Side-chain choices in a minibinder against PilT

A binder for this site on the twitching motility protein PilT, from Desulfovibrionales, faces a surface where methionines, leucines and aromatic rings lie among lysines and arginines. Covering nonpolar groups is generally favorable, but taking water away from charged ones has a cost, and a single 70-residue chain has to accommodate both. All structures and outcomes here are model predictions, so experiments might show otherwise.

Target sequence: MPALIRLHHDLAALLRRPHEHGSVVYPVDREASLKDAVEALGVPHTEVDKLLVNGREADFATRLAEGQTIDVHPPSPPLDPTQPHPLRPPLMRLAFLADANVGKLASLLRLLGLNTAYAGEAADREVAARAAREGRVLLTRDRRLLRRSAVLHGRLLRANEPRAQLAEILTLYGLSGPFRTFSRCLRCNAPLVPVAKDEILPRLLPKTRRYFDTFHRCPSCDRVYWPGSHHDGMLRMLADMGLGGA

Starting binder: DEKLFKELEERLAVMKIVVEIFYGGGDDQTPRAVEIRKEYNELEAEFFAEDADLEKVKKKLKKLRKKALS

Modelled complex:
């Protein structure tokens, strides 16, 4: 006698094979955990916010058994990963690690002042270990990466376009601003620090020297920024370009 | 004149970030990215020239923004 697995809301769209209303009759022919079953269906454990077995809360280590009805729920925005949770330990603060396939998203998050490391060309094992060690939400479009047991917090990006990905993250985590735009280096993620104009005069074009007095610098790569109040205009421009168009 | 310069510099700073994020700085070799980066670099150079025509720069910047964000 099999188990019935019900994938709720947007999780149904992650199924490897389409099923009517996200319900799957799943064979119980060997010892398997709920994590094993859910991921075999195409849903990484990071995308699950609640597991129910016959209406009662369960965890990923719960054994699959014949005749069970299993309900798998996604998070309801806003998601706060710093709060206690039955399926995974909380993070100390909200910070991200972006996989190579979402590099433009990493830059957009940094532009908004959100702490976002970038994994680059590192191997999947190293990326997963880093996310866990640094207490970061792993952002990727790669389901295989998110299935690794070392990854406790992650998001499988549904949107393909970077601006839509940004909107997806802002909605999921309930981030609405005001944002600290230009507070982090777009290249290095480091918090920017003030620098005296006199210290960098040779690096400034004559008109920049003439009209601007407030400068910041990346302490890691030495890039100079002179942000103004137009950062909120940058946010409005990004929104107007279709953050909701995904 | 000073007001227009500061306004345009702010718009150019935003456009520089858009080009860096969406058109890969110097690494993206698609024809569209090459064209957008070249057009931005030329416009930036024109803006900072001592004899810049700021109204002409304003018109060019508006066109570049529409092209780059479309």
């Amino acid at each position: 006698m099999p188990a019935l697995i019900r994938l709720h809301h947007d999780l149904a769209a992650l199924l490897r094979r389409p099923h009517e209303h996200g319900s799957v009759v799943y064979p119980v022919d060997r010892e398997a955990s709920l994590k094993d079953a859910v991921e075999a269906l195409g849903v990484p454990h990071t995308e699950v916010d609640k597991l129910l077995v016959n209406g009662r809360e369960a965890d990923f280590a719960t054994r699959l058994a014949e005749g069970q009805t299993i309900d798998v729920h996604p998070p309801s925005p806003p998601l706060d990963p710093t709060q206690p949770h039955p399926l995974r330990p909380p993070l100390m603060r909200l910070a991200f690690l972006a996989d190579a396939n979402v590099g433009k998203l990493a830059s957009l998050l940094r532009l908004l002042g959100l702490n976002t490391a970038y994994a680059g060309e590192a191997a999947d094992r190293e990326v997963a270990a880093r996310a866990a060690r640094e207490g970061r939400v792993l952002l990727t479009r790669d389901r295989r990466l998110l299935r690794r047991s070392a990854v406790l917090h992650g998001r499988l990006l549904r949107a393909n376009e970077p601006r839509a990905q940004l909107a997806e993250i802002l909605t999921l985590y309930g981030l609405s601003g005001p944002f600290r735009t230009f507070s982090r280096c777009l290249r290095c993620n480091a918090p920017l620090v003030p620098v005296a104009k006199d210290e960098i005069l040779p690096r400034l074009l004559p008109k920049t020297r003439r009209y601007f007095d407030t400068f910041h610098r990346c302490p890691s790569c030495d890039r100079v920024y002179w942000p103004g109040s137009h950062h909120d205009g940058m946010l409005r421009m990004l929104a107007d370009m279709g953050l909701g168009g995904a | 004149d000073e007001k227009l310069f500061k306004e345009l510099e702010e718009r150019l700073a935003v456009m520089k970030i858009v080009v860096e994020i969406f058109y890969g700085g110097g690494d993206d070799q698609t024809p569209r990215a090459v064209e957008i980066r070249k057009e931005y670099n030329e416009l930036e150079a024109e803006f900072f020239a001592e004899d810049a025509d700021l109204e002409k720069v304003k018109k060019k910047l508006k066109k570049l923004r529409k092209k780059a964000l479309s």

At the start, the binder's first helix supplies most of the interface, running from target Y211 and K207, past M234, to L108 and K104. The end of its second helix meets target L205 and K207, and its third helix reaches target M237 and M241. Each step makes one or more replacements in the current lead, the best binder so far, and is judged against it.

The L69→M variant is expected to bind on par with the starting design. In the binder's third helix, leucine and methionine both rest against target M241. They are nonpolar and similar in size, so the contact appears to accept either. The current lead keeps L69.

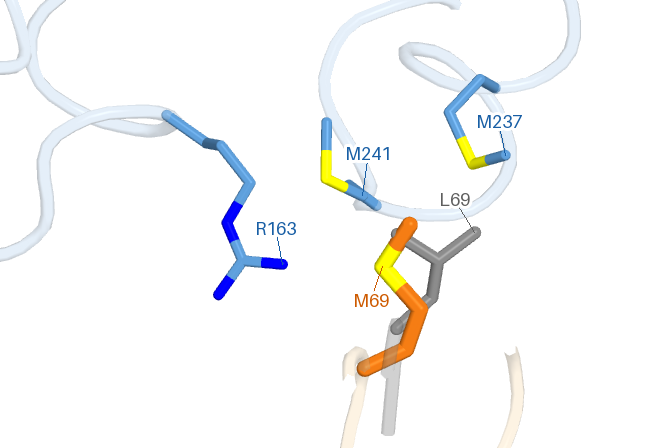
L69→M near target R163, M237 and M241, with the old side chain gray, the new one orange and target residues blue. These views use one predicted model apiece and draw its polar contacts as dashes; only those that persist from model to model count as bonds in the text.

With F22→S, the binder is predicted to hold the target far more loosely. Binder F22, in the first helix, lies against target L108, P162 and R163 and makes a backbone hydrogen bond to K104. The serine variant cannot be placed reliably, so its contacts are unknown, but a small polar group probably cannot stand in for the broad ring. F22 stays.

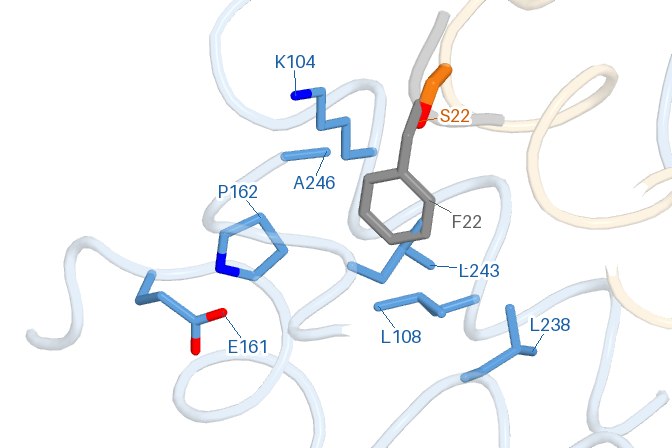
F22→S, shown with target residues including K104, L108 and P162.

For A13→F, predicted affinity improves over the current lead. Alanine in the first helix only grazes target H230, whereas phenylalanine reaches F182, Y225 and H230. Binder K6 also gains contact with target F212, and binder E9 with target W226 and H230. The ring seems to fill an aromatic-lined space that a methyl group leaves empty. F13 is carried forward.

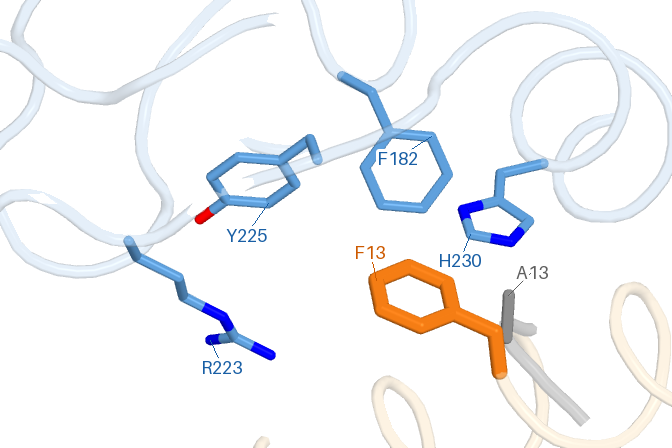
A13→F among target F182, R223, Y225 and H230.

The I17→A variant is modelled as associating far less readily than the current lead. Binder I17, one helical turn from F13, nestles among target L111, F182, L186 and M234. No dependable bound arrangement emerges for alanine. Trimming the side chain would plausibly leave a gap in this hydrophobic cluster, and I17 is retained.

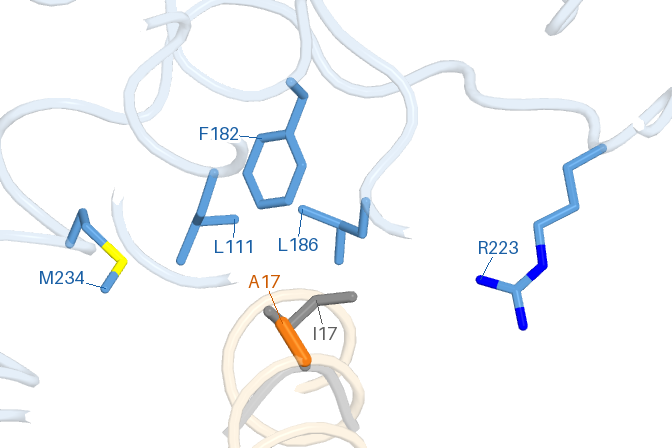
I17→A among target L111, F182, L186 and M234.

One would expect the K16→E variant to bind more weakly than the current lead. Binder K16, in the first helix, sits close to the like charge of target R223, so reversing its charge looks attractive on paper. Yet glutamate makes only glancing contact with R223 and forms no salt bridge, while binder I17 loses touch with target F182. That loss may matter, though the contacts do not settle the cause. K16 stays.

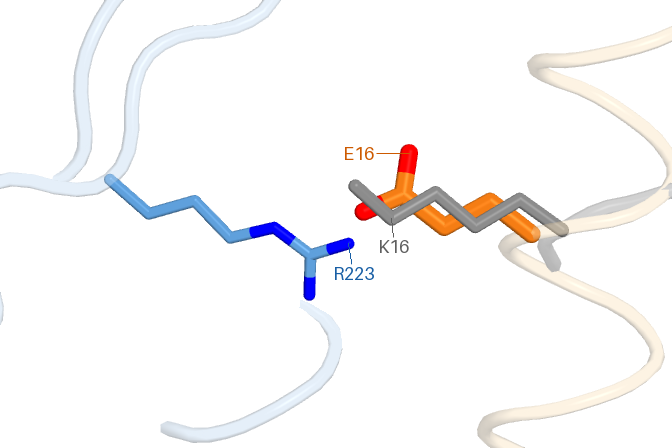
K16→E beside target R223.

The model suggests that I17→M leaves affinity lower than before. Methionine keeps target F182 and M234 but gives up L111 and L186, and binder R65 and L69 both lose contact with target M237. Being nonpolar is apparently not enough here: branched isoleucine may fit the cluster better than a flexible, unbranched chain. The replacement is dropped.

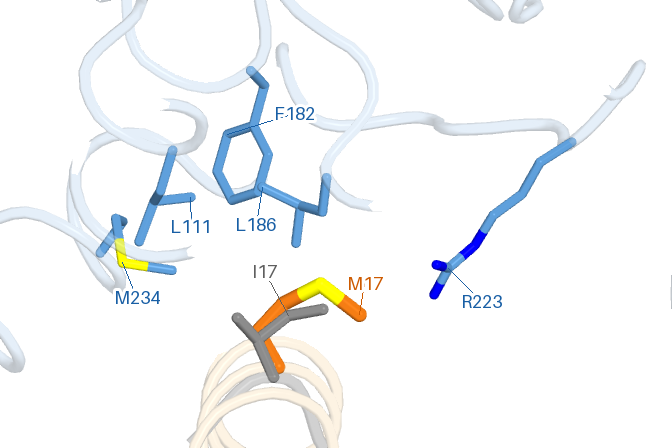
I17→M with target L111, F182, L186 and M234.

The F22→L variant is predicted to show much weaker binding than the current lead. The binder's phenylalanine lies against target L108 and R163, with its backbone hydrogen bond to K104, while the leucine variant has no trustworthy placement. Since leucine, like serine, fares very poorly, the position seems to need the reach or flat face of a ring as well as nonpolar character. F22 remains.

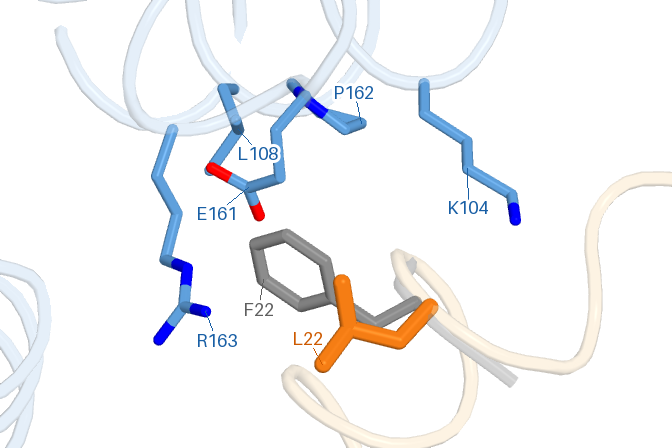
F22→L near target K104, L108, P162 and R163.

With F22→W, the binder is expected to hold the target more loosely. Tryptophan preserves the contacts with target L108 and R163, which may be why it costs less than serine or leucine. However, the backbone hydrogen bond to target K104 disappears, and binder I17 loses target L111. The larger ring probably shifts how the helix sits, and the current lead keeps phenylalanine.

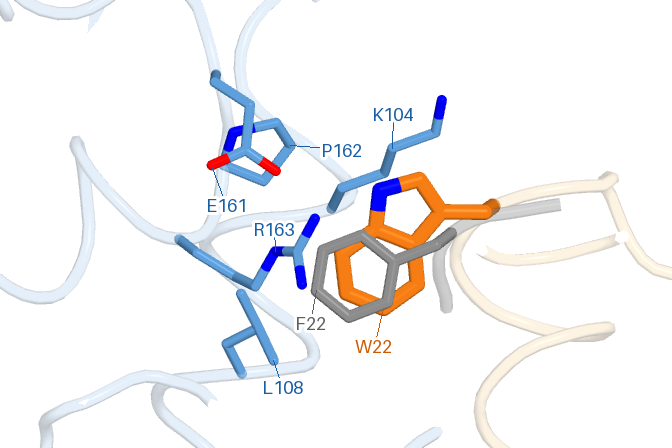
F22→W near target K104, L108, P162 and R163.

For I17→Q, computed affinity is diminished versus the current lead. Glutamine still meets target L186 and M234, but not L111 or F182, and it brings a polar amide into nonpolar surroundings. Like methionine, it seems to fill part of the space, which would explain why both suffer less than alanine. I17 is kept.

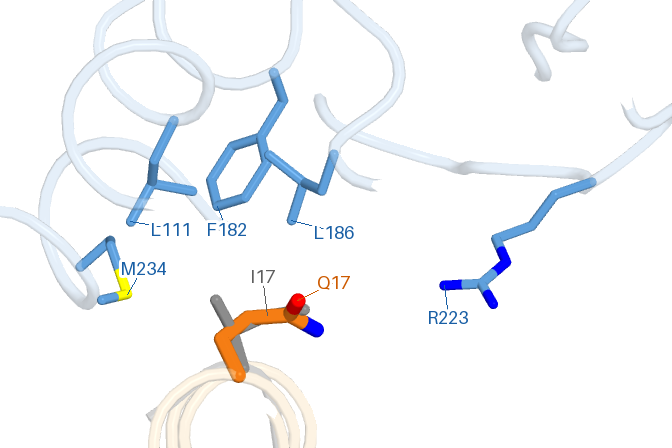
I17→Q with target L111, F182, L186 and M234.

The R65→Q variant is predicted to associate less readily than the current lead. From the binder's third helix, arginine lies along target M237 and forms a salt bridge with D240. Shorter, neutral glutamine makes no lasting contact with the target, suggesting that length and positive charge are useful here. R65 stays.

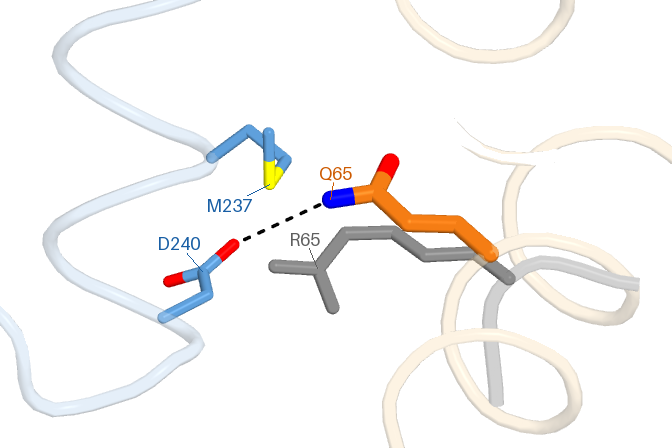
R65→Q beside target M237 and D240.

One would expect V14→R and I21→M together to make binding much weaker. In the current lead's first helix, V14 sits against target G233, M234 and M237, and I21 against target S107 and L108. The variant's position on the target is too uncertain to read contacts from. A long, charged arginine could be hard to fit in valine's place, but the two effects cannot be separated. Neither replacement is kept.

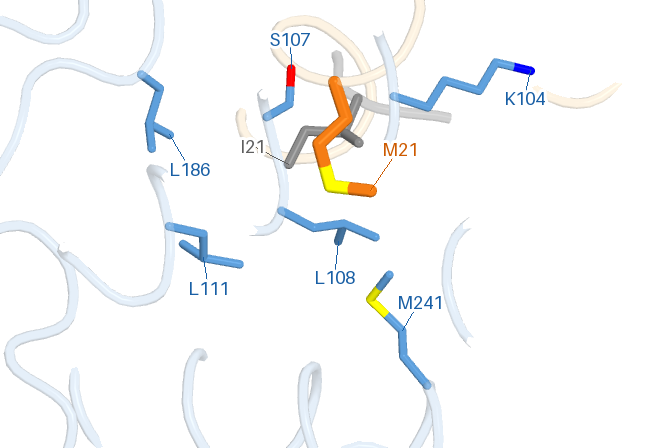
I21→M near target S107, L108, L111 and L186.

The model suggests that F5→E leaves affinity higher than before. Near the start of the binder's first helix, phenylalanine leans on target K207 and Y211. Glutamate keeps those contacts and adds salt bridges to target K207 and R210 and a hydrogen bond to Y211. Nearby contacts also shift, with binder E10 losing a salt bridge to target R236. A carboxylate appears to suit this positively charged patch better than a ring, and E5 joins the current lead.

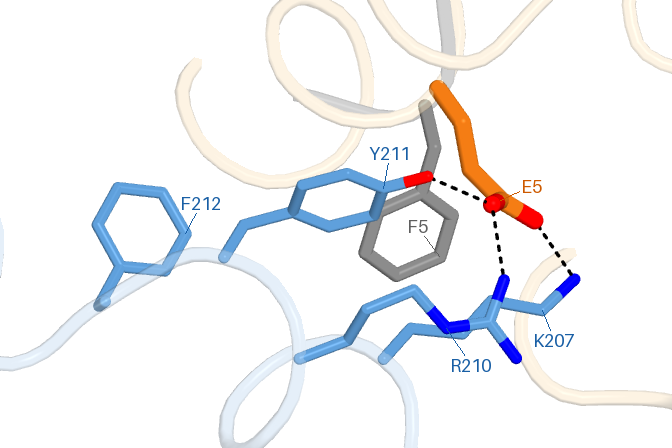
F5→E with target K207, R210, Y211 and F212.

The F13→Y variant is expected to bind about as well as the current lead. Both rings touch target F182 and W226, and tyrosine adds contact with H230 and a hydrogen bond to the W226 backbone. That bond may only repay the cost of taking the hydroxyl out of water. The current lead is unchanged.

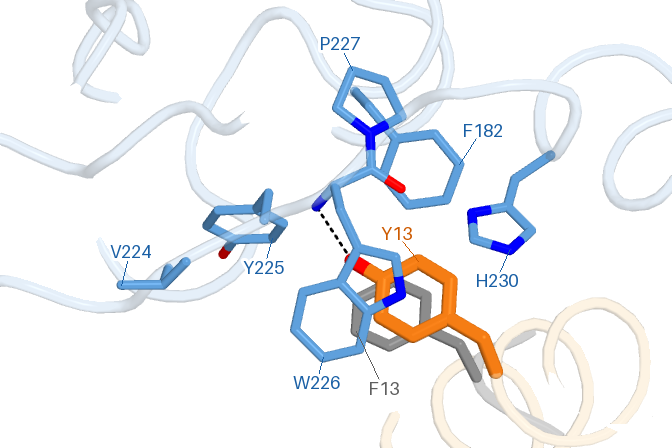
F13→Y among target F182, W226, P227 and H230.

With E10→I and E20→M, both in the first helix, the binder is predicted to hold the target more loosely. Isoleucine touches target F212 just as binder E10 does, while methionine trades binder E20's salt bridge to target R223 for contact with L186. The backbone hydrogen bond from binder A49 to target K207 also goes. Losing the salt bridge is a plausible cause, but neither replacement is tested alone. Both glutamates stay.

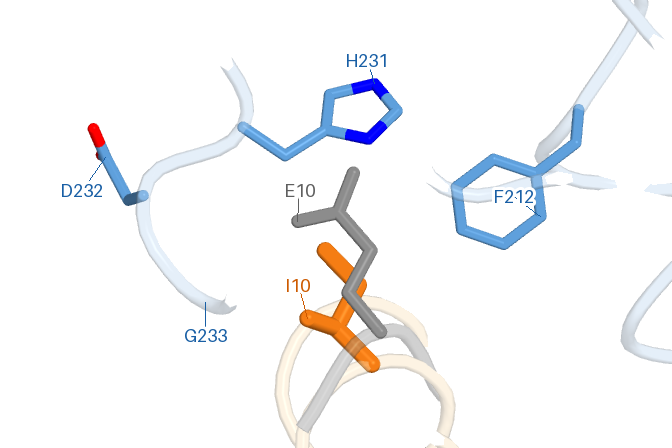
E10→I near target F212, H231, D232 and G233.

For E9→A, modelled affinity improves over the current lead. This first-helix glutamate hydrogen-bonds to target T208 and W226 and touches F212, whereas alanine keeps only the F212 contact. The contacts alone do not explain the gain. Perhaps partly burying a charge costs more than those hydrogen bonds return. A9 is carried forward.

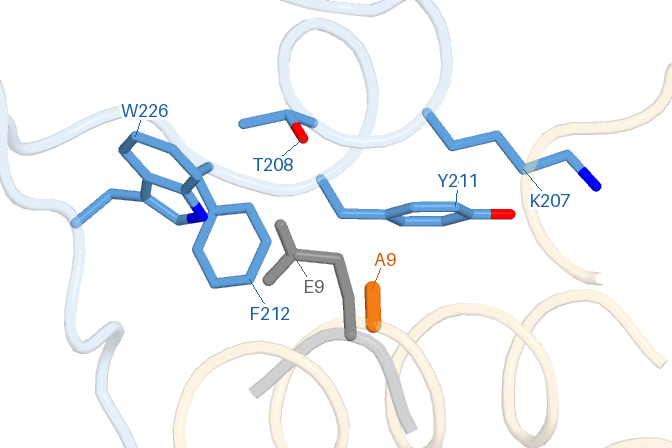
E9→A with target T208, F212 and W226.

The E5→L variant is computed to associate far less readily than the current lead. Leucine still lies against target K207 and Y211, but it cannot form the salt bridges to K207 and R210 or the hydrogen bond to Y211. With both leucine and phenylalanine trailing glutamate, these polar interactions look like the main value of the position. E5 remains.

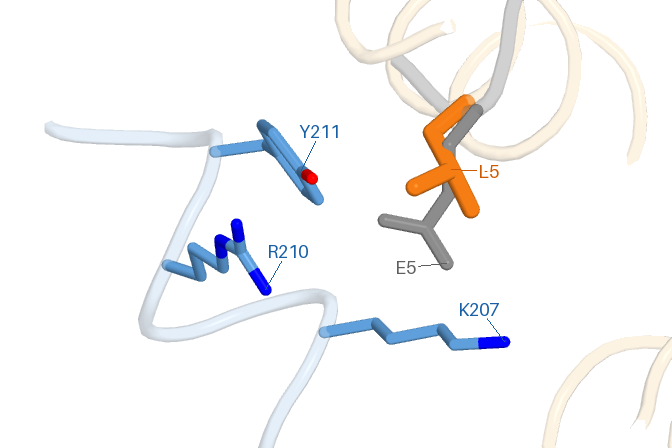
E5→L beside target K207, R210 and Y211.

One would expect the variant with F13→Y and F48→Q to bind more tightly than the current lead. Binder Y13 keeps target F182, W226 and P227, gives up Y225, and hydrogen-bonds to the W226 backbone. In the binder's second helix, Q48 preserves phenylalanine's contacts with target L205 and K207 and adds a hydrogen bond to the K207 backbone. Tyrosine's earlier neutral result hints that glutamine helps, but that binder still had E9, so the credit stays with the pair. Both are carried forward.

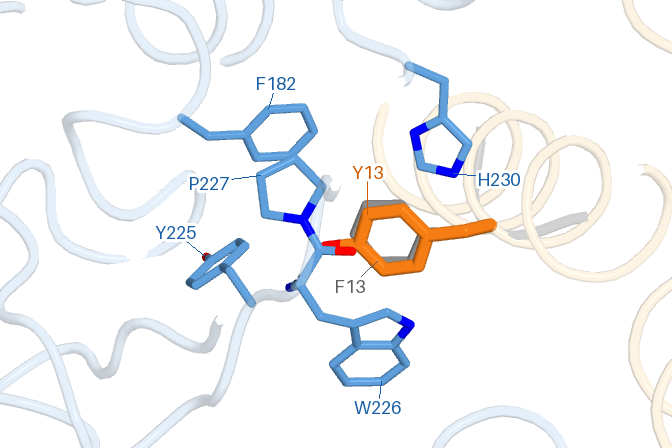
F13→Y with target F182, Y225, W226 and P227.

The model suggests that D28→P with F47→V leaves affinity lower than before. Binder D28, in a loop, only brushes target K104, and proline makes no persistent contact. In the second helix, valine keeps binder F47's backbone hydrogen bond to target K207 but no longer nestles against that lysine. Lost packing or a stiffened loop could be responsible, and the pair does not reveal which. Neither is kept.

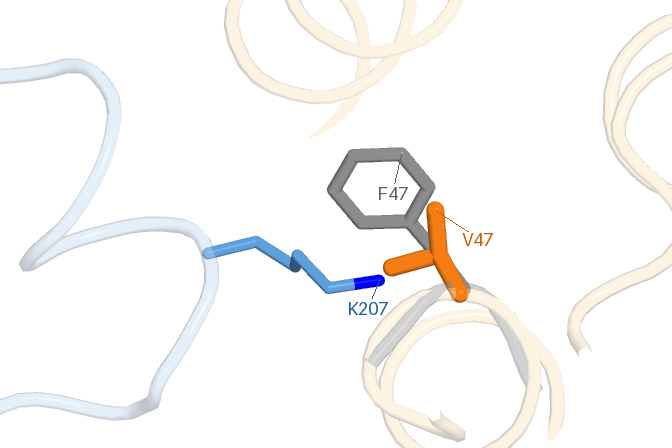
F47→V beside target K207.

The best design overall carries F5→E, E9→A, A13→Y and F48→Q relative to the start. It is predicted to bind far better than the starting binder, and its interface is modelled with confidence.

Final binder: DEKLEKELAERLYVMKIVVEIFYGGGDDQTPRAVEIRKEYNELEAEFQAEDADLEKVKKKLKKLRKKALS

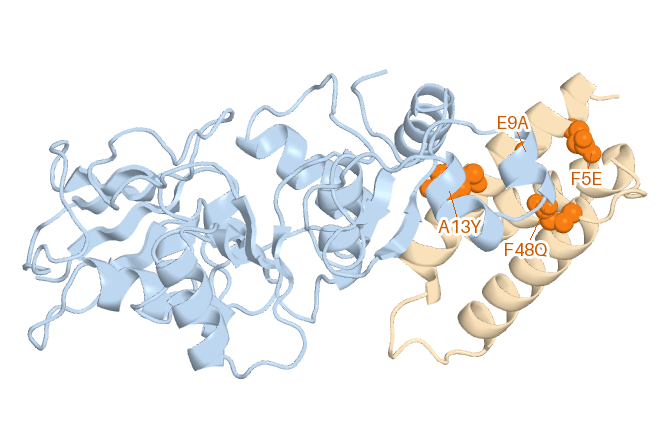
The whole final complex, with the target pale blue, the binder pale orange and the side chains that differ from the start as orange spheres.

The predictions favor a first helix with a closely fitted nonpolar center. Binder position 17 does best with isoleucine against target F182, L186 and M234, and position 22 with phenylalanine against target L108, P162 and R163. Position 13 benefits from an aromatic ring near target F182 and W226. Binder V14 and I21 are worth preserving, although they are tested only together.

Around that center, the predictions favor polar groups with well-placed partners: glutamate at binder position 5 for target K207, R210 and Y211, arginine at 65 for target D240, and possibly glutamate at 20 for target R223. Binder Y13 and Q48, favored as a pair, both hydrogen-bond to the target's backbone. Position 9 does better with alanine than glutamate, and position 69 accepts leucine or methionine.

The predictions argue against shrinking or reshaping the side chains at binder positions 17 and 22, putting a nonpolar residue at 5, and reversing the charge at 16 simply because a target arginine is near. An extra hydrogen bond does not by itself promise tighter predicted binding, so each polar group should be weighed against the likely cost of burying it.